The target is a periplasmic heavy metal sensor from Undibacterium. Its binding site is a mostly helical surface, where small and nonpolar side chains lie among polar and charged ones.

Target sequence: MHTINLRKIALFACFTLFASFAHATPVMEVRLDNLLAKAGELKKELNLNDNQQLLWQQTESKLTSMQHQRDVRRNRLQSELELRLEQSNIELRELNPQIEQEEQTTLQENKQIRELVLTLNDALDDKQRQTLQLFINASLRATADAPKAKRPDSGEAPQRKGGMGRQREGAGSGGKF

The starting design is a three-helix minibinder of 74 residues: SQAEINAALADMYLAQFAPVQDRLETDKTLSKKQEMALVQEALQYISLAKDYAADDNETAIRYQKQLTKYIRDN

Predicted starting complex, target first:
């Protein structure tokens, strides 16, 4: 038998993988839409008892409400910025407080999302915790492997038939950004 | 300021938490279903209080652990 400790090798590989995400790819984000899309599958695999089911329902309801609030808030901000940027007498610095407010709100929401998932996990037994860990790992790998949306050379922010970003370079097409 | 708003929210959720937790600790007439409903409610309030608190609150963490353990074990 090999004398190499396979547990230590597995733990080192997991640590190296997370370090690679921190350095080479975007930092892992909790993608609330992806999490909610997979929630039904996870719930079936967890095989929750009745009391855990109550906590699950509350958690899912809160996450769904947060997703809706985030969508409405960001759509409103997008529309307000677009309207303001069409005006001829604009000082761009005047737009910054709204953007900073959105960033702070998103940061607080991401913290709450993580705490909701951690609180749920704390109410799980050991087998259920292993199931949740595997689900999070699979979700993390799927996000890292997802094709990136087309970028400014193809233009995806607004509706994009019309070949904005036919040029590969450039900080986006003028006026479109 | 946002820090003042967060502190006020944390205080509000602690104020909602306290009577629920007190009832859990003192009311010997609760049915098991009533007790679990209060556990879930207390957990919601203490978790929200912790989310808005400026620093880690060891008391809030301890209650959160007790309440989640109760759900896990029952």
């Amino acid at each position: 038998m090999h004398t190499i400790n396979l547990r230590k090798i597995a733990l080192f590989a997991c640590f190296t993988l997370f370090a690679s995400f921190a350095h080479a790819t975007p930092v892992m984000e909790v993608r609330l839409d992806n999490l909610l899309a997979k929630a039904g599958e996870l719930k079936k695999e967890l095989n929750l008892n009745d009391n855990q089911q109550l906590l699950w329902q509350q958690t899912e309801s809160k996450l769904t409400s947060m997703q809706h609030q985030r969508d409405v808030r960001r759509n409103r901000l997008q529309s307000e910025l677009e309207l303001r940027l069409e005006q001829s007498n604009i000082e761009l610095r005047e737009l910054n407080p709204q953007i900073e407010q959105e960033e702070q709100t998103t940061l607080q929401e991401n913290k709450q999302i993580r705490e909701l998932v951690l609180t749920l996990n704390d109410a799980l037994d050991d087998k259920q915790r292993q199931t949740l860990q595997l689900f999070i790992n699979a979700s993390l790998r799927a996000t890292a492997d997802a094709p990136k949306a087309k970028r400014p050379d193809s233009g995806e922010a607004p509706q994009r038939k019309g070949g904005m970003g036919r040029q590969r370079e450039g900080a986006g097409s003028g006026g479109k950004f | 300021s946002q820090a003042e708003i967060n502190a006020a929210l944390a205080d509000m959720y602690l104020a909602q938490f306290a009577p629920v937790q007190d009832r859990l600790e003192t009311d010997k007439t609760l049915s098991k279903k009533q007790e679990m409903a209060l556990v879930q409610e207390a957990l919601q309030y203490i978790s929200l209080a912790k989310d808005y608190a400026a620093d880690d609150n060891e008391t809030a963490i301890r209650y959160q652990k007790q309440l989640t353990k109760y759900i896990r074990d029952n």

All structures and binding effects here are computed predictions that only experiments could confirm. Each step makes substitutions in the parent sequence, the best design so far, and is compared with it.

Q: Binder Y52, in helix 2, hydrogen-bonds to target Q112. What does Y52K do?

A: It is predicted to impair binding. The variant has no reliable pose, but lysine may be a poor stand-in for the ring and its hydroxyl.

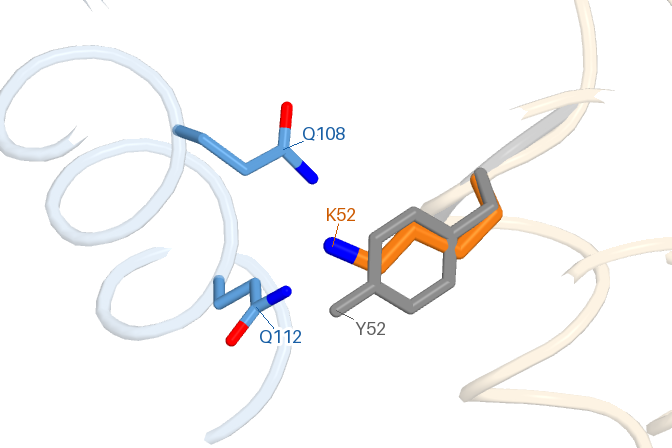
Y52K near target Q108 and Q112, with the old side chain gray, the new one orange and target residues blue. The close-ups each come from a single predicted structure, whose polar contacts are dashed; some don't hold up in repeat predictions, and the text doesn't count them.

Q: Binder I71, in helix 3, rests against target N51, Q52 and A123. How does I71R fare?

A: Predicted affinity is far lower, and the binder cannot be placed with confidence. A long, charged side chain probably fits badly against this uncharged patch.

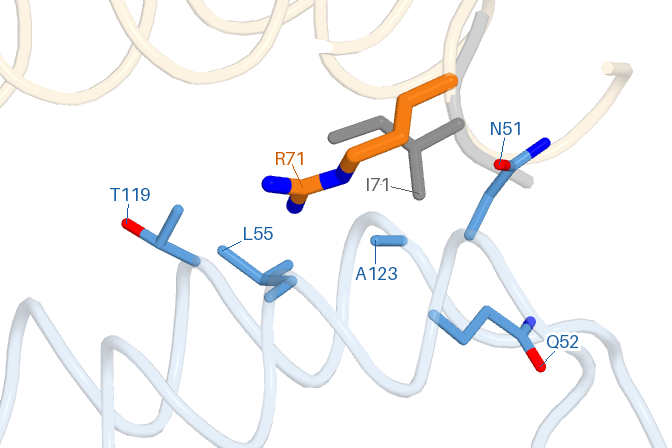
I71R with target N51, Q52, L55, T119 and A123.

Q: What if I71A puts a small nonpolar residue against the same patch?

A: The variant is far inferior by the score, with an uncertain pose. Nonpolar character alone seems insufficient without isoleucine's bulk.

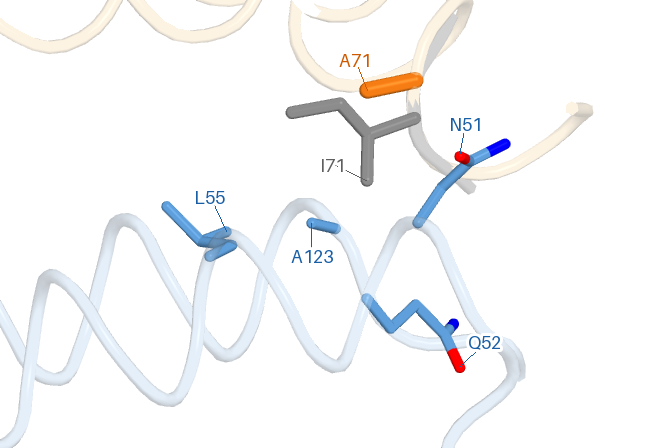
I71A with target N51, Q52, L55 and A123.

Q: Binder D51 makes a backbone hydrogen bond with target K111 and touches Q112 and the like-charged E115. Binder R72 lies along target A123, L124 and D125, near the like-charged R129. What follows from D51Q+R72V?

A: The pair is predicted to impair binding greatly, and no dependable pose emerges. Lost packing may outweigh any relief from repulsion, though neither substitution is isolated.

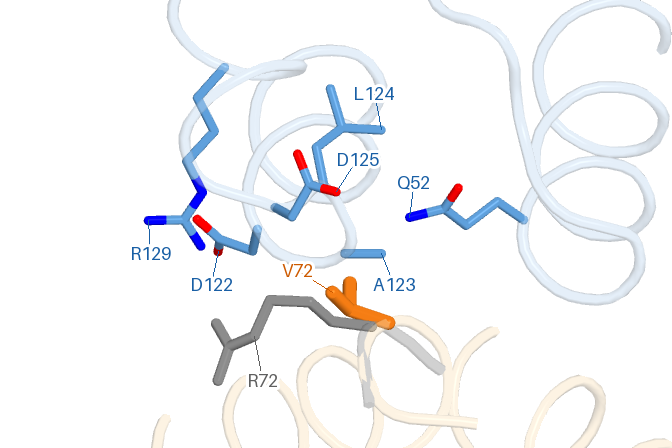
R72V with target D122, A123, L124, D125 and R129.

Q: Binder Q40, in helix 2, hydrogen-bonds to the backbone of target N51 and touches L55. What does Q40M do?

A: Predicted affinity is about the same. Methionine contacts target N51, L54, L55 and Q58, while binder L43 leaves L55. The new packing seems to offset the losses, and the parent sequence stays.

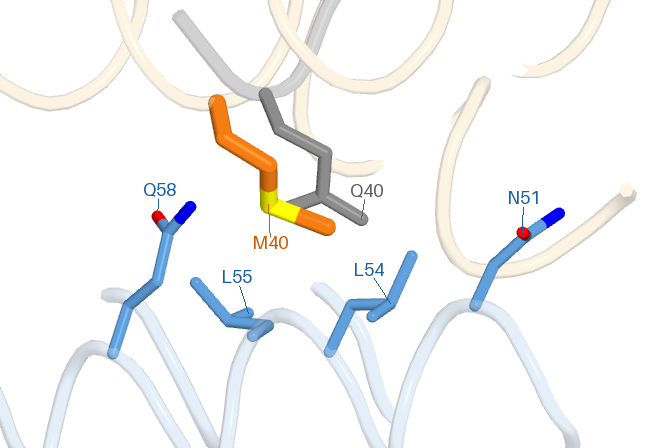
Q40M with target N51, L54, L55 and Q58.

Q: R72K keeps the binder's positive charge beside target A123, L124 and D125. How does it compare?

A: It is far inferior by the score, without a trustworthy pose. Arginine's reach and flat guanidinium group may supply something that charge alone cannot.

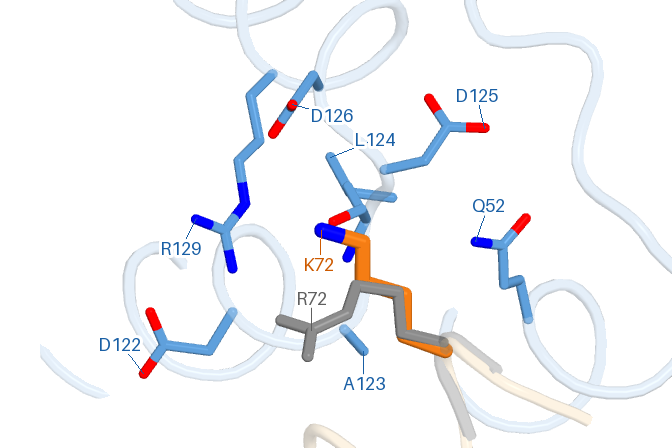
R72K with target D122, A123, L124, D125 and R129.

Q: Binder N6, in helix 1, has no lasting target contact, while T68, in helix 3, touches target D122 and A123. What comes of N6D+T68L?

A: Predicted affinity is far higher, and this becomes the parent sequence. D6 stays out of contact, while L68 also reaches target T119, plausibly covering more nonpolar surface. Binder M36 gains target D50 and L54, and I71 gains a backbone hydrogen bond with N49. Binder L43 and Q64 release T119.

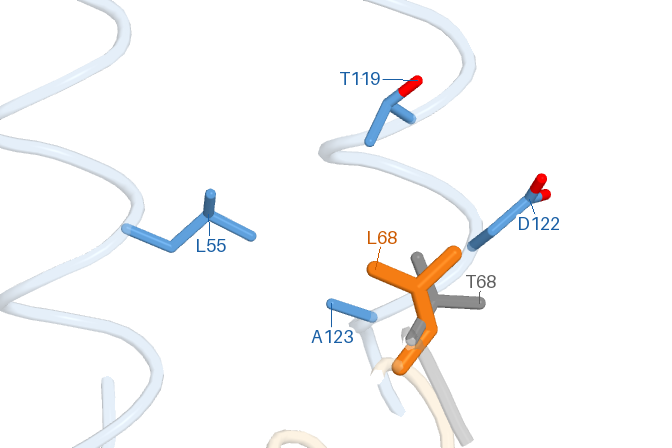
T68L with target L55, T119, D122 and A123.

Q: Binder Q34, in helix 2, makes no consistent target contact. What does Q34E change?

A: The variant is level by the score and is not kept. Glutamate likewise finds no partner on the target.

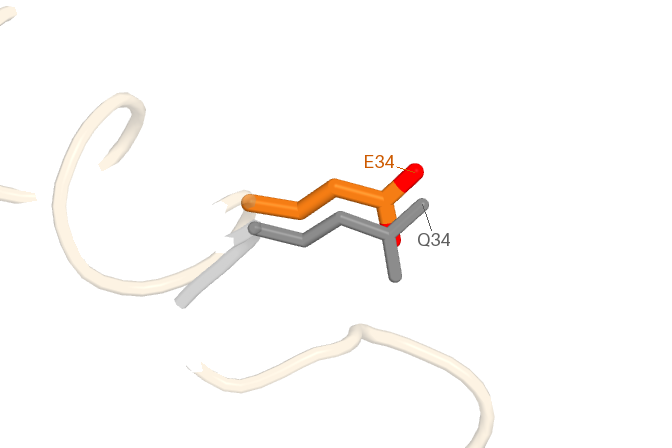
Q34E, with no target residue near enough to draw.

Q: Binder L68 covers target T119, D122 and A123. How does L68S fare?

A: It is predicted to impair binding greatly. Serine loses T119, the pose shifts, and binder M36 and Q40 lose target L54. A small polar residue probably leaves this patch underfilled.

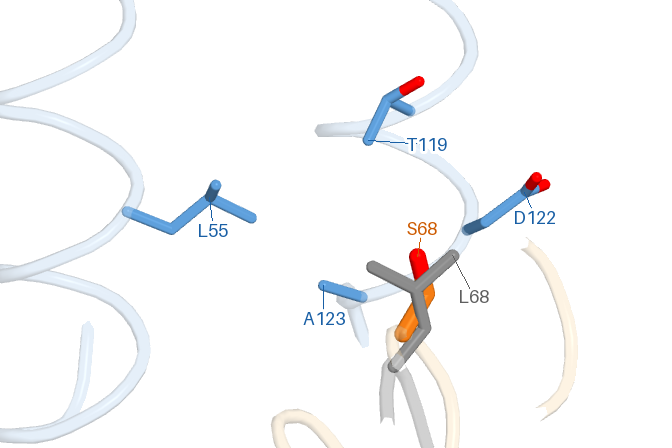
L68S with target L55, T119, D122 and A123.

Q: Binder K33, in helix 2, has no regular target partner. What does reversing its charge with K33E do?

A: Predicted affinity is essentially unchanged, so the parent sequence stands. E33 also stays clear of the target, which likely explains the tolerance.

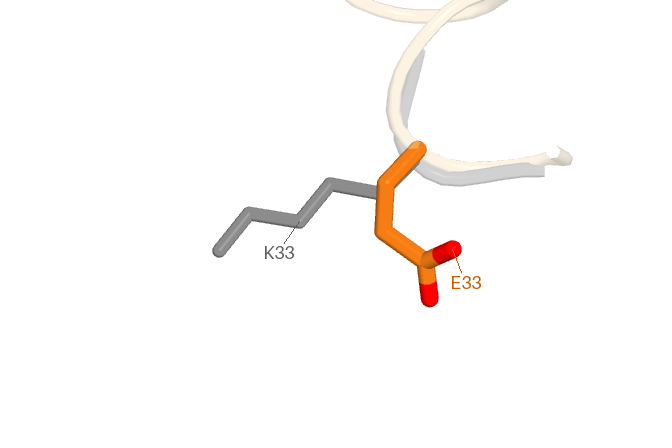
K33E, with no target residue near enough to draw.

Q: Binder Q40 contacts target N51, L54 and L55, and binder I71 contacts N49, N51, Q52 and A123. What about Q40Y+I71Q?

A: The pair is far inferior by the score, and its pose is unresolved. Earlier steps make the loss of isoleucine a likely cause, but the bulky tyrosine may contribute.

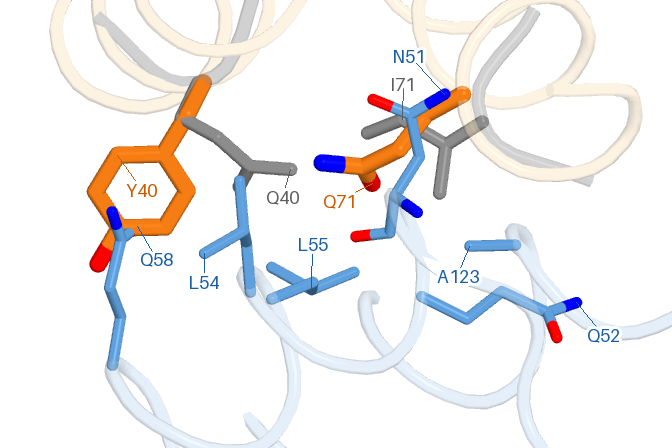
Q40Y+I71Q with target N51, Q52, L54, L55, Q58 and A123.

Q: Binder Y52 now lacks a stable target contact, while L68 meets target T119, D122 and A123. What does Y52K+L68T do?

A: Predicted affinity is far lower. K52 has no steady partner, T68 misses T119, and the binder shifts, its Q64 hydrogen-bonding to target E115 and T119. Those bonds apparently cannot compensate, though either substitution could carry a cost.

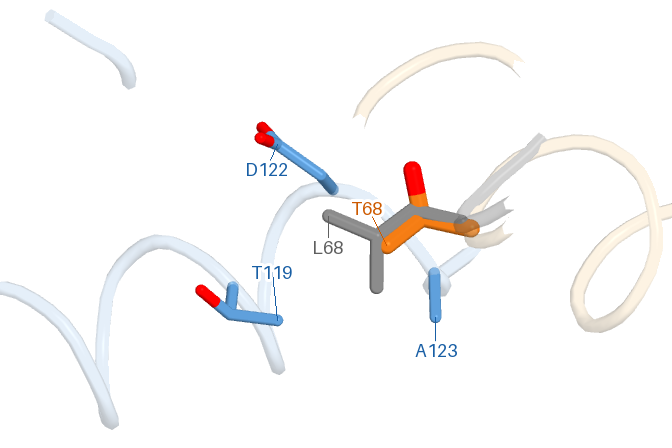
L68T with target T119, D122 and A123.

Q: Binder K50, in helix 2, forms a salt bridge with target E115, and Y70, in helix 3, grazes target N51. How does K50R+Y70F compare?

A: It is predicted to impair binding greatly. Arginine keeps the bridge, but F70 loses contact, the pose moves, and binder M36 and Q40 lose packing. The contacts do not reveal which substitution is responsible.

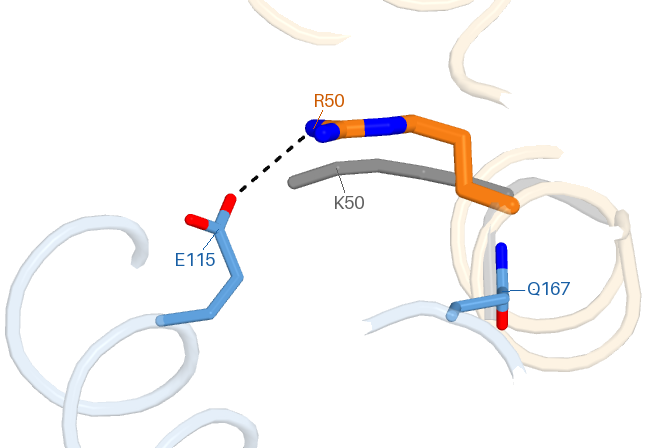
K50R with target E115 and Q167.

Q: What does L68T do alone, replacing the binder's leucine over target T119, D122 and A123?

A: It is far inferior by the score. Threonine loses T119, and the contacts gained earlier by binder M36 and I71 disappear. Since D6 remains, this points to leucine as the source of the N6D+T68L gain.

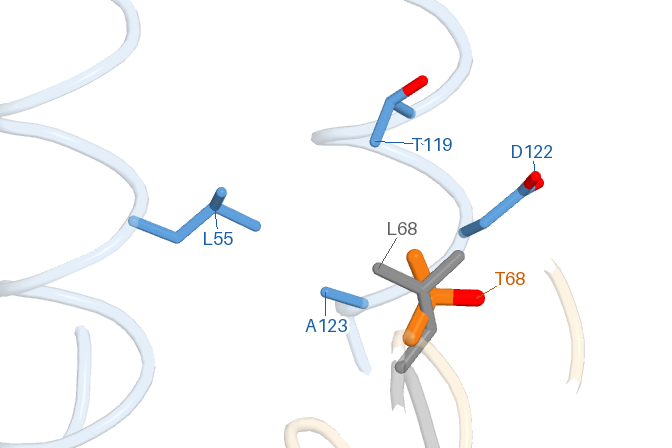
L68T with target L55, T119, D122 and A123.

Q: Binder A60, in helix 3, has no persistent target contact. What does A60V do?

A: It is predicted to improve binding greatly and joins the parent sequence. Valine makes no steady contact itself, but binder K32 now touches target D50, E35 hydrogen-bonds to N51, and V39 leans on N51. Binder M36 and Q40 release N51, and Q40 also leaves L55. Valine may adjust how the binder's helices sit together, though the contacts do not establish this.

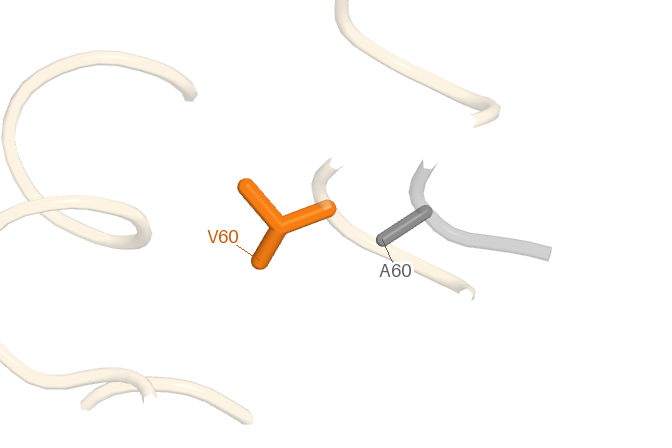
A60V, with no target residue near enough to draw.

Q: Binder I71 still sits against target N51, Q52 and A123, with a backbone hydrogen bond to N49. How does I71S fare?

A: Predicted affinity is far lower. Serine retains only N51, the pose shifts, and binder N74 loses its backbone hydrogen bond with N51. Isoleucine's nonpolar bulk probably anchors this end of the helix.

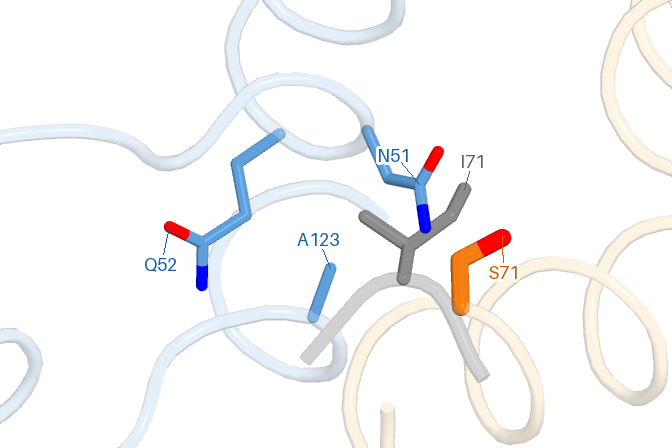
I71S with target N51, Q52 and A123.

Q: Binder K50 lies against target E115 in a salt bridge. What follows from K50E?

A: The variant is about equal by the score and is not adopted. Like charges now sit close together, so the bridge seems to contribute little, perhaps because water screens it.

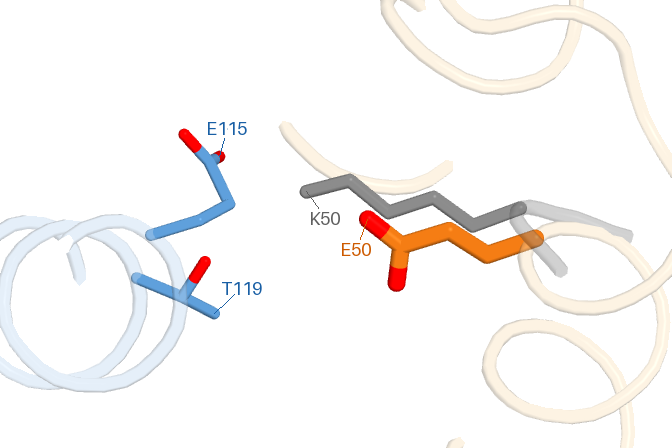
K50E with target E115 and T119.

Q: Binder S47, in helix 2, only brushes target Q58. What does S47Y do?

A: Predicted affinity is about unchanged, and serine stays. Tyrosine lies against target K62 and hydrogen-bonds to it, but this may only repay the cost of displacing water.

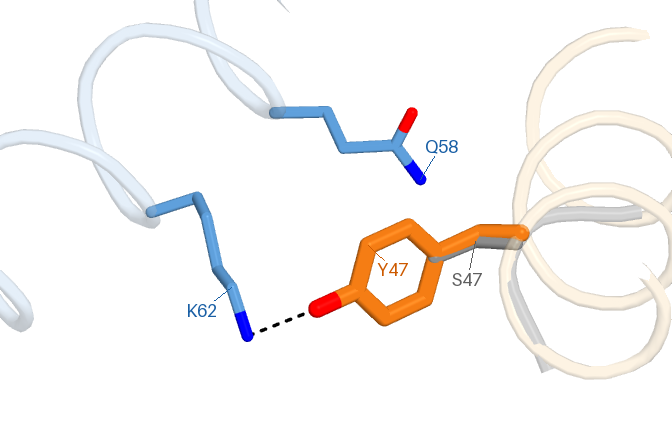
S47Y with target Q58 and K62.

The best design carries N6D+A60V+T68L. It is far superior to the start by the score, and its interface is confidently predicted.

Final sequence: SQAEIDAALADMYLAQFAPVQDRLETDKTLSKKQEMALVQEALQYISLAKDYAADDNETVIRYQKQLLKYIRDN

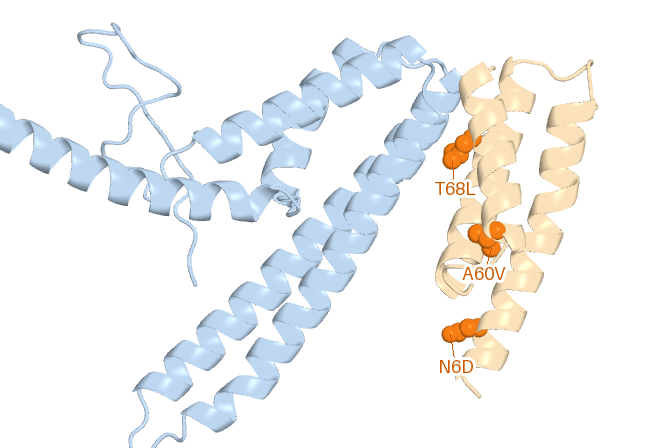
The final complex, with the target pale blue, the binder pale orange and the side chains changed by N6D+A60V+T68L as orange spheres.

The predictions favor a binder whose helix 3 sets medium-sized, branched nonpolar side chains around target A123: leucine at 68, reaching T119 and D122, and isoleucine at 71, against N51 and Q52. They prefer arginine to lysine at binder position 72, along target L124 and D125, and valine to alanine at 60, apparently for an indirect effect. In helix 2, binder M36, V39, Q40 and L43 gather around target L54, while E35 hydrogen-bonds to N51.

They disfavor small polar residues at binder position 68, small, polar or charged ones at 71, and the K50R+Y70F pair. Y52K also fares poorly on the starting design. Charge changes at binder positions 33, 34 and 50, or added contacts from 40 and 47, bring no clear predicted benefit. On this target, the predictions reward close nonpolar fit more than charge pairing.